Engineer: A lysine set between two methionines marks this site on our target, a biotin/lipoyl-binding carrier protein from Micrococcaceae. The binder is a nanobody, numbered sequentially along its chain.

Target: MAETIAADMGANVWKILVAPGDKVEEDDVFMILEAMKMEIPVTAEDSGTVLSIDVAEGDVVAPGQALIQFESE

Starting nanobody: QVQLQESGGGLVQPGGSLRLSCAASGSISIILGSGWYRQTPGNQRELVATISLFGNIDYADSLKGRFTISRENAENTVYLQMNSLKPEDTAIYYCKYAAILPRRRLGEYWGQGTQVTVSS

Structure prediction before any mutation:
């Protein structure tokens, strides 16, 4: 089942570390966000596959905004 | 694997200065942050200073004004400049890195510690 990985708070998308089709394991990092000069790693809670990426590096995101569509195992 | 090499500790008189350094090596994709902690016998390891990926710096309140954290990104090295040293600053100082390794693995890494002794 697909899950949406969303931002917890407003932030800038600094670096995206995955691409559609990538397989990840629990605790792997999808991307790094930046808020108030602090790094915020966005990590996988479960093993799975990245389906799509809803944002680009340089984007500004709001709380609850979709980042990644993810299929957990 | 990440390896940390600490240096700059030693014996110094009260009022003196020391500069600690900690170089990270190994397969590292991104350094998220680094910092310094210290520990005295019988006590828990305590925060001294941290510097984030984006340059945010945090110090233990009691140490502001005497200690300065800095870094050199080209060498993956973090420094702690310690001025106006007091006997109460005597401790083992540990560097810490938070980093992402190849294959997107997030980890925390600690140095072996370097002794700082402030004594007449």
């Amino acid at each position: 089942m697909a899950e949406t990985i969303a931002a917890d708070m407003g932030a800038n998308v600094w670096k995206i570390l995955v691409a559609p089709g990538d397989k990840v394991e629990e605790d792997d990092v999808f991307m790094i966000l930046e808020a108030m000069k602090m790094e915020i790693p966005v990590t996988a809670e479960d093993s799975g596959t990245v389906l799509s990426i809803d944002v680009a590096e340089g984007d500004v995101v709001a709380p609850g905004q979709a980042l990644i569509q993810f299929e957990s195992e | 694997q990440v390896q940390l090499q600490e240096s700059g500790g030693g014996l110094v008189q009260p009022g003196g200065s020391l500069r600690l350094s900690c170089a990270a090596s190994g397969s590292i994709s991104i350094i998220l942050g680094s910092g310094w902690y210290r520990q005295t016998p019988g006590n828990q390891r305590e925060l001294v200073a941290t510097i984030s990926l984006f340059g945010n710096i945090d110090y233990a309140d009691s140490l502001k004004g005497r200690f300065t954290i800095s870094r050199e990104n080209a060498e993956n090295t973090v420094y702690l400049q310690m001025n106006s040293l007091k006997p109460e600053d005597t401790a083992i100082y540990y560097c810490k890195y938070a980093a992402i390794l190849p294959r997107r693995r997030l980890g925390e890494y600690w140095g072996q510690g370097t002794q700082v002794t402030v004594s007449s």

Analyst: The structures are computed, and every change in binding reflects how a model rates the predicted interface, with nothing measured.

Engineer: The first step pairs S52A in CDR2 with I100V in CDR3. Ser52 hydrogen-bonds to the target's Lys37 backbone and rests on Met38, while Ile100 contacts its Leu17, Val29 and Ile32. What happens?

Analyst: Predicted affinity is higher, so this becomes the working design. Ala52 only grazes the target's Glu39, Val100 keeps Val29, and the binder's Asn56 takes over the bond to Lys37. Smaller side chains may let the loops settle, but neither mutation can be credited alone.

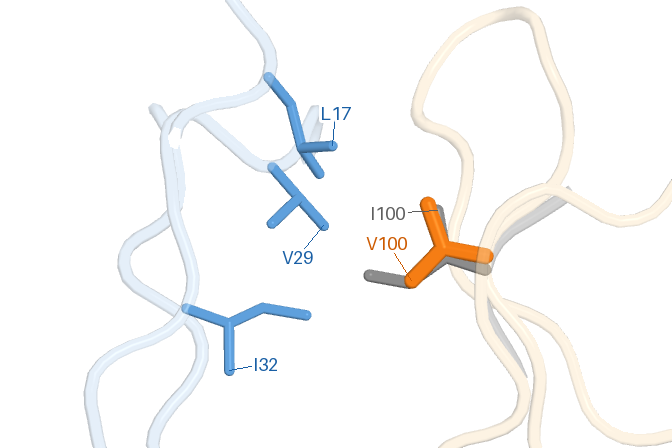
I100V beside target Leu17, Val29 and Ile32, with the old side chain gray, the new one orange and the target's residues blue. Throughout, dashed lines are the polar contacts of just the one model drawn; the discussion ignores those that don't recur across predictions.

Engineer: What about L53H? This CDR2 leucine lies against the target's Trp14 and Glu39.

Analyst: It is inferior by the score, so leucine stays. Histidine keeps both contacts and adds a backbone hydrogen bond to Glu39, but the binder's Phe54 loses Met38 and Asn56 loses its Lys37 bond. A polar ring may suit this spot less well.

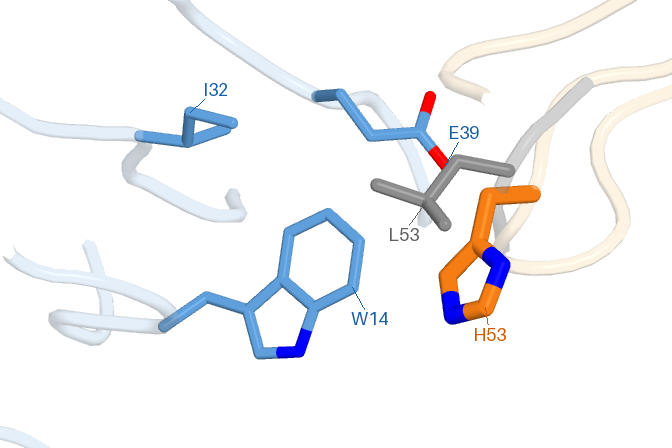
L53H with target Trp14, Ile32 and Glu39.

Engineer: In CDR3, Leu106 only brushes the target's Val29. How does L106I fare?

Analyst: The calculation favors it, and it is carried forward. Ile106 packs against both Val29 and Pro41, and the binder's Arg105 gains contact with the target's Asp27. Branching nearer the backbone probably fits this nonpolar patch more closely.

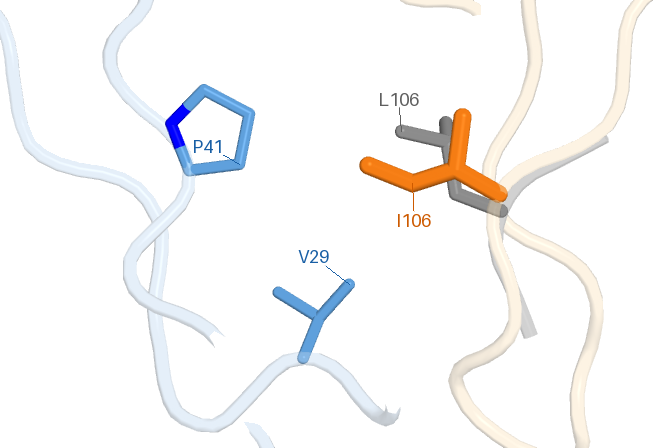
L106I with target Val29 and Pro41.

Engineer: Now F54L with N56W, both in CDR2. Phe54 touches the target's Trp14, Glu34, Lys37, Met38 and Glu39, and Asn56 bonds to the Lys37 backbone.

Analyst: The pair makes a far poorer predicted binder and is dropped. No reliable pose emerges, so there are no new contacts to read. Leucine may underfill the ring's place, or tryptophan may crowd the Lys37 loop.

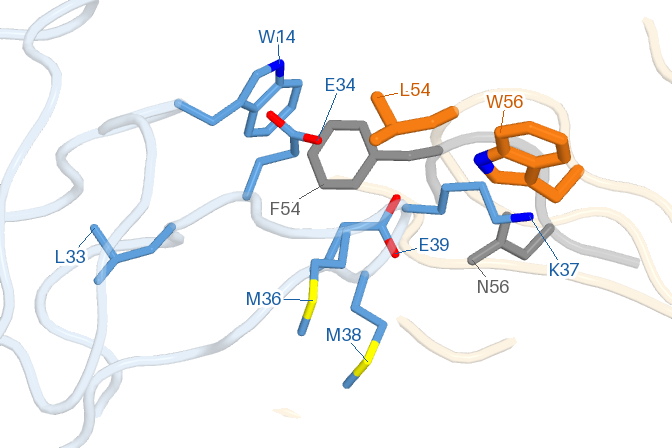
F54L and N56W with target residues including Trp14, Glu34, Lys37, Met38 and Glu39.

Engineer: Suppose Leu53, still against the target's Trp14 and Glu39, changes through L53N?

Analyst: Predicted affinity is much lower, and leucine remains. Asparagine hydrogen-bonds to Glu39 but leaves Trp14, and the binder's contacts with Met38 and the Lys37 backbone go again. Both polar replacements add hydrogen bonding yet fall behind, suggesting that nonpolar packing matters more here.

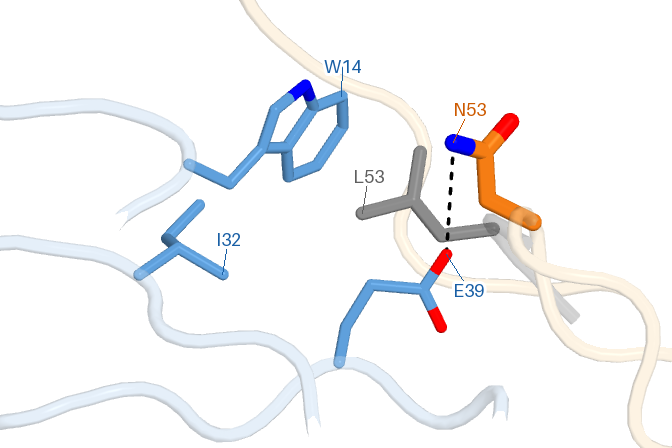
L53N with target Trp14, Ile32 and Glu39.

Engineer: And L53M with F54E? Both original residues touch the target's Trp14 and Glu39, with Phe54 also spanning Glu34, Lys37 and Met38.

Analyst: That is strongly disfavored by the calculation and set aside. The model cannot place the binder with confidence. A negative charge near Glu34 and Glu39 could be repelled, though the methionine may share the blame.

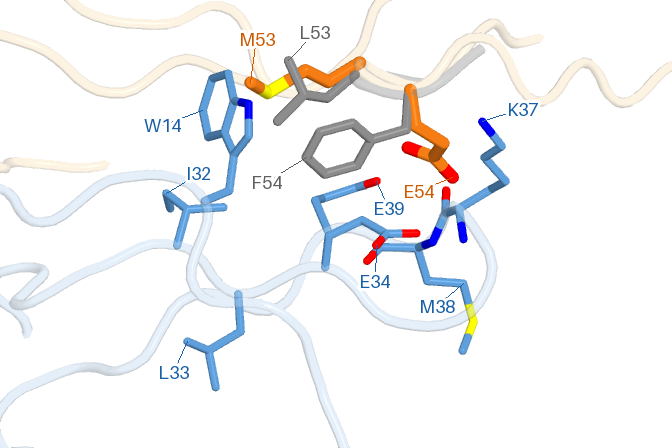
F54E and L53M laid onto the earlier design's pose, with target residues including Trp14, Glu34, Lys37 and Glu39.

Engineer: The binder's Leu32, in CDR1, makes only glancing contact with the target's Ile32, Glu39 and Pro41. What does L32Y do?

Analyst: It is far inferior by the score, so we keep leucine. There is no dependable pose to inspect. Tyrosine may be too bulky, since light contact need not mean spare room.

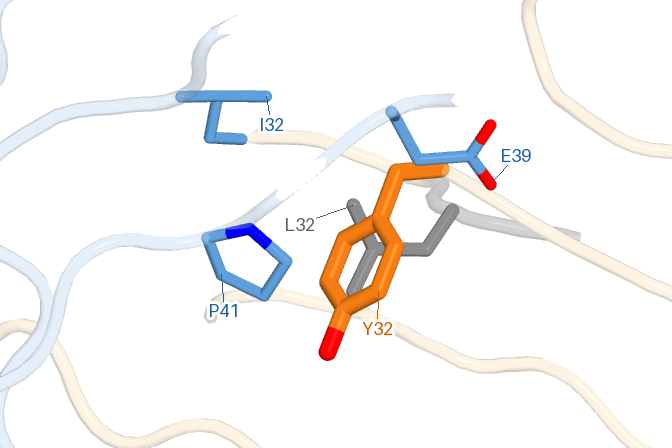
L32Y with target Ile32, Glu39 and Pro41.

Engineer: Next is R105K in CDR3. The arginine forms salt bridges with the target's Glu25 and Asp28, bonds to the Glu26 backbone and touches Asp27.

Analyst: This is computed to be favorable and joins the working design. Lysine gives up Asp27 but keeps both salt bridges and the backbone bond, while the binder's Arg104 gains a hydrogen bond to the target's Lys23 backbone. The slimmer cation may satisfy this acidic loop while letting its neighbor sit better.

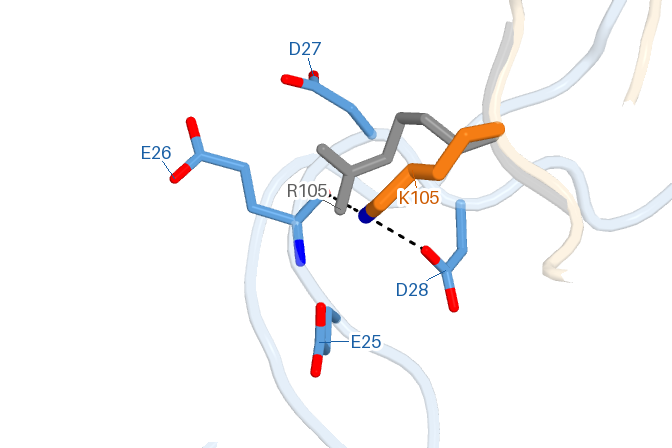
R105K with target Glu25, Glu26, Asp27 and Asp28.

Engineer: Asp58 in CDR2 has no lasting contact with the target. What comes of D58N?

Analyst: Predicted affinity is about the same, and aspartate stays. Asparagine makes no steady contact either, so the charge here seems to matter little.

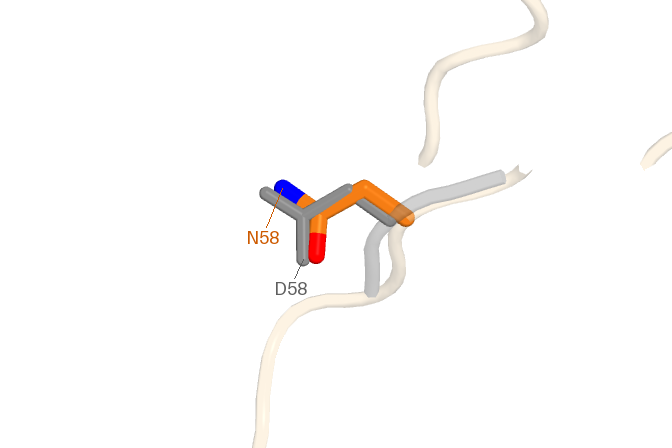
D58N, with no target residue close enough to draw.

Engineer: Take I30Q in CDR1 with R104H in CDR3. Ile30 rests on the target's Trp14 and Leu17. Arg104 packs against Leu17, Val18 and Asp28, forms salt bridges with Asp22 and Asp28, and bonds to the Lys23 and Val29 backbones.

Analyst: The combination is computed to be very unfavorable and is discarded. Gln30 keeps Trp14 and hydrogen-bonds to the target's Lys15. His104 bonds to Asp22 and the Leu17 and Val29 backbones, but both salt bridges and the Lys23 bond disappear. Losing a long cation between two aspartates is a plausible cause, though glutamine's share is unknown.

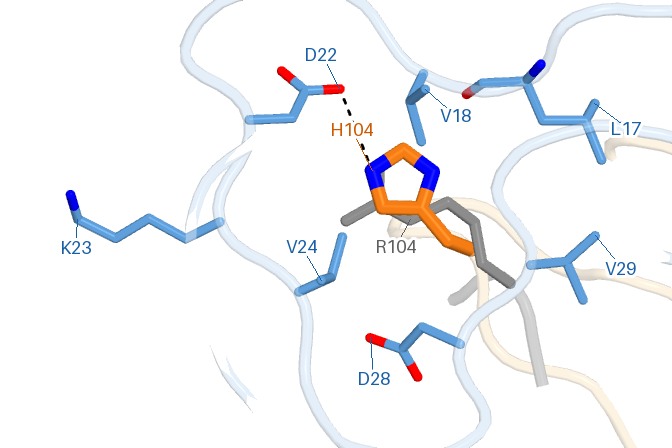
R104H with target residues including Leu17, Val18, Asp22, Lys23, Asp28 and Val29.

Engineer: The binder's Asn56 now both packs against the target's Lys37 and bonds to its backbone. How about N56V?

Analyst: The score is essentially level, so asparagine is retained. Valine loses the hydrogen bond but still lies against Lys37, and that nonpolar contact may be enough to compensate.

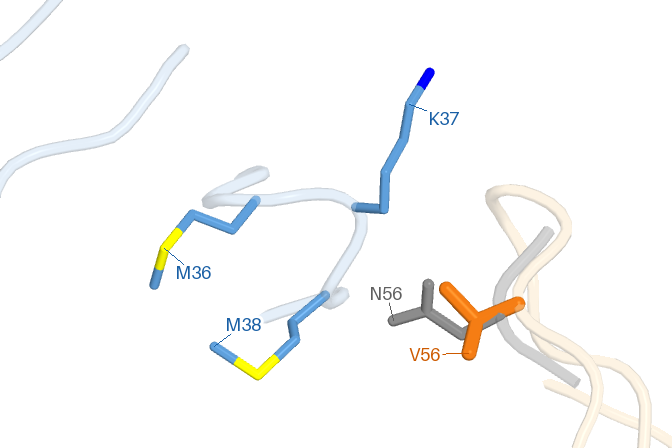
N56V with target Met36, Lys37 and Met38.

Engineer: Arg103 in CDR3 just skims the target's Asp28. What of R103K?

Analyst: The calculation has no real preference, and arginine stays. Lysine is equally marginal beside Asp28, so either cation seems to serve. The binder's Asn56 stops packing against Lys37, without evident cost.

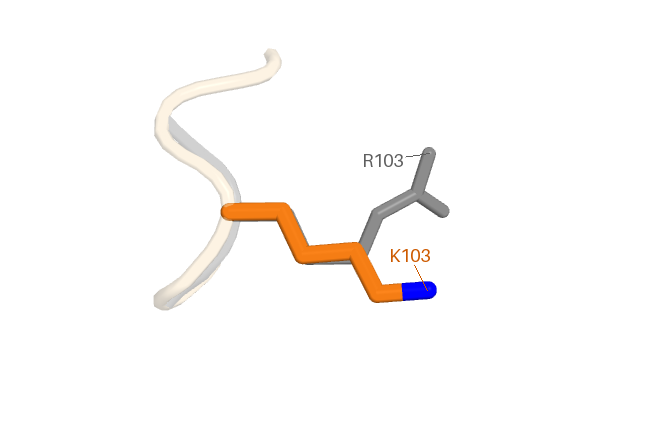
R103K, with no target residue near enough to show.

Engineer: What if Asn56, with its packing and backbone bond to the target's Lys37, becomes serine through N56S?

Analyst: That gives a poorer predicted binder, which is not kept. Serine hardly reaches Lys37. Since valine is tolerated, this position seems to need some firm contact with the lysine, whether polar or nonpolar.

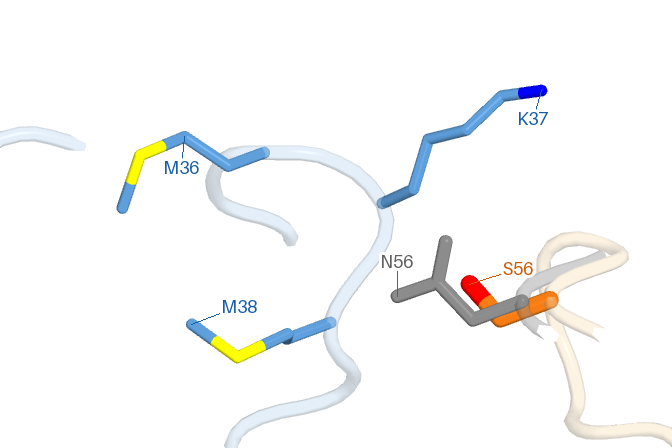
N56S with target Met36, Lys37 and Met38.

Engineer: Ala99 in CDR3 makes no steady contact with the target. How does A99V do?

Analyst: It is superior by the score and enters the working design. Valine has no steady target contact either, so the contacts do not explain the gain. It might help hold CDR3 in shape.

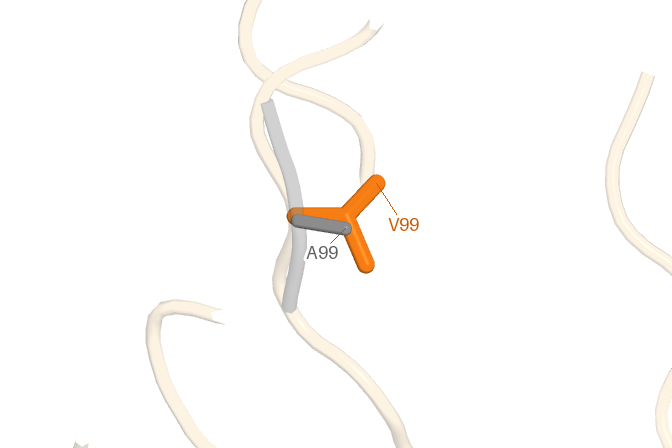
A99V, with no target residue close enough to draw.

Engineer: The binder's Ser34, in CDR1, also lacks a persistent target contact. And S34Q?

Analyst: Predicted affinity hardly moves, so serine remains. Despite its length, glutamine finds no regular partner on the target.

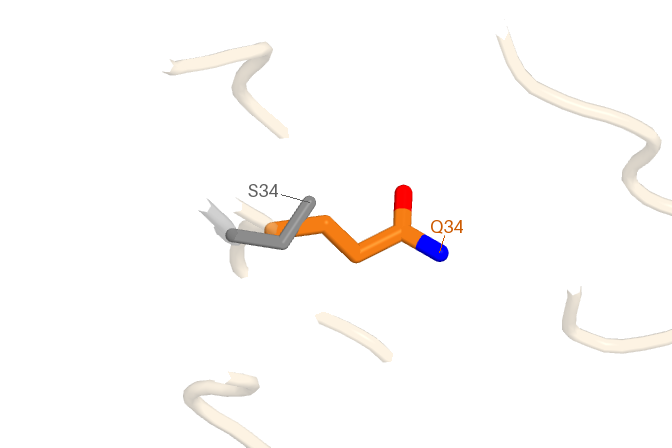
S34Q, with no target residue near enough to show.

Engineer: Ile30 in CDR1 now lies against the target's Trp14, Lys15 and Leu17. What does I30V bring?

Analyst: It is computed to be roughly neutral, and isoleucine stays. Valine keeps Trp14 and trades the other two for the target's Ile32, apparently an even exchange.

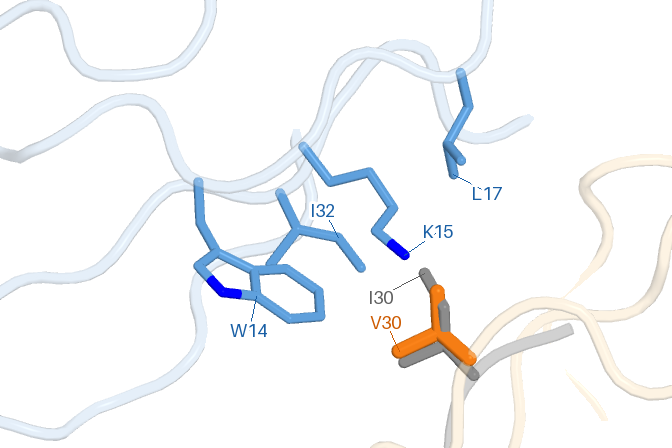
I30V with target Trp14, Lys15, Leu17 and Ile32.

Engineer: Which design comes out best overall?

Analyst: The one carrying S52A, A99V, I100V, R105K and L106I. It is a far better predicted binder than the start, with a confidently modelled interface.

Final nanobody: QVQLQESGGGLVQPGGSLRLSCAASGSISIILGSGWYRQTPGNQRELVATIALFGNIDYADSLKGRFTISRENAENTVYLQMNSLKPEDTAIYYCKYAVVLPRRKIGEYWGQGTQVTVSS

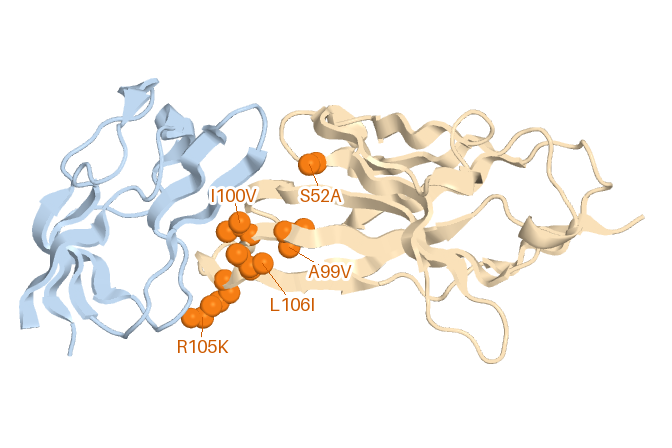
The whole final complex, with the target pale blue, the binder pale orange and side chains that differ from the start as orange spheres.

Engineer: So what does this target want from a binder?

Analyst: The predictions favor nonpolar cover for the target's Trp14: isoleucine or valine at binder position 30, leucine at 53, and Phe54 reaching across to the Lys37 loop. Position 56 does well with asparagine or valine against Lys37. In CDR3, Val100 and Ile106 cover the target's Val29, with Ile106 also meeting Pro41, and valine is preferred to alanine at 99. The target's acidic Asp22, Glu25 and Asp28 are met by Arg104 and Lys105.

The predictions argue against histidine or asparagine at binder position 53, tyrosine at 32 and serine at 56. Replacing Phe54 or Arg104 also looks risky, although each changes only alongside another mutation. Extra hydrogen bonds do not appear to repay lost packing or lost charge pairing.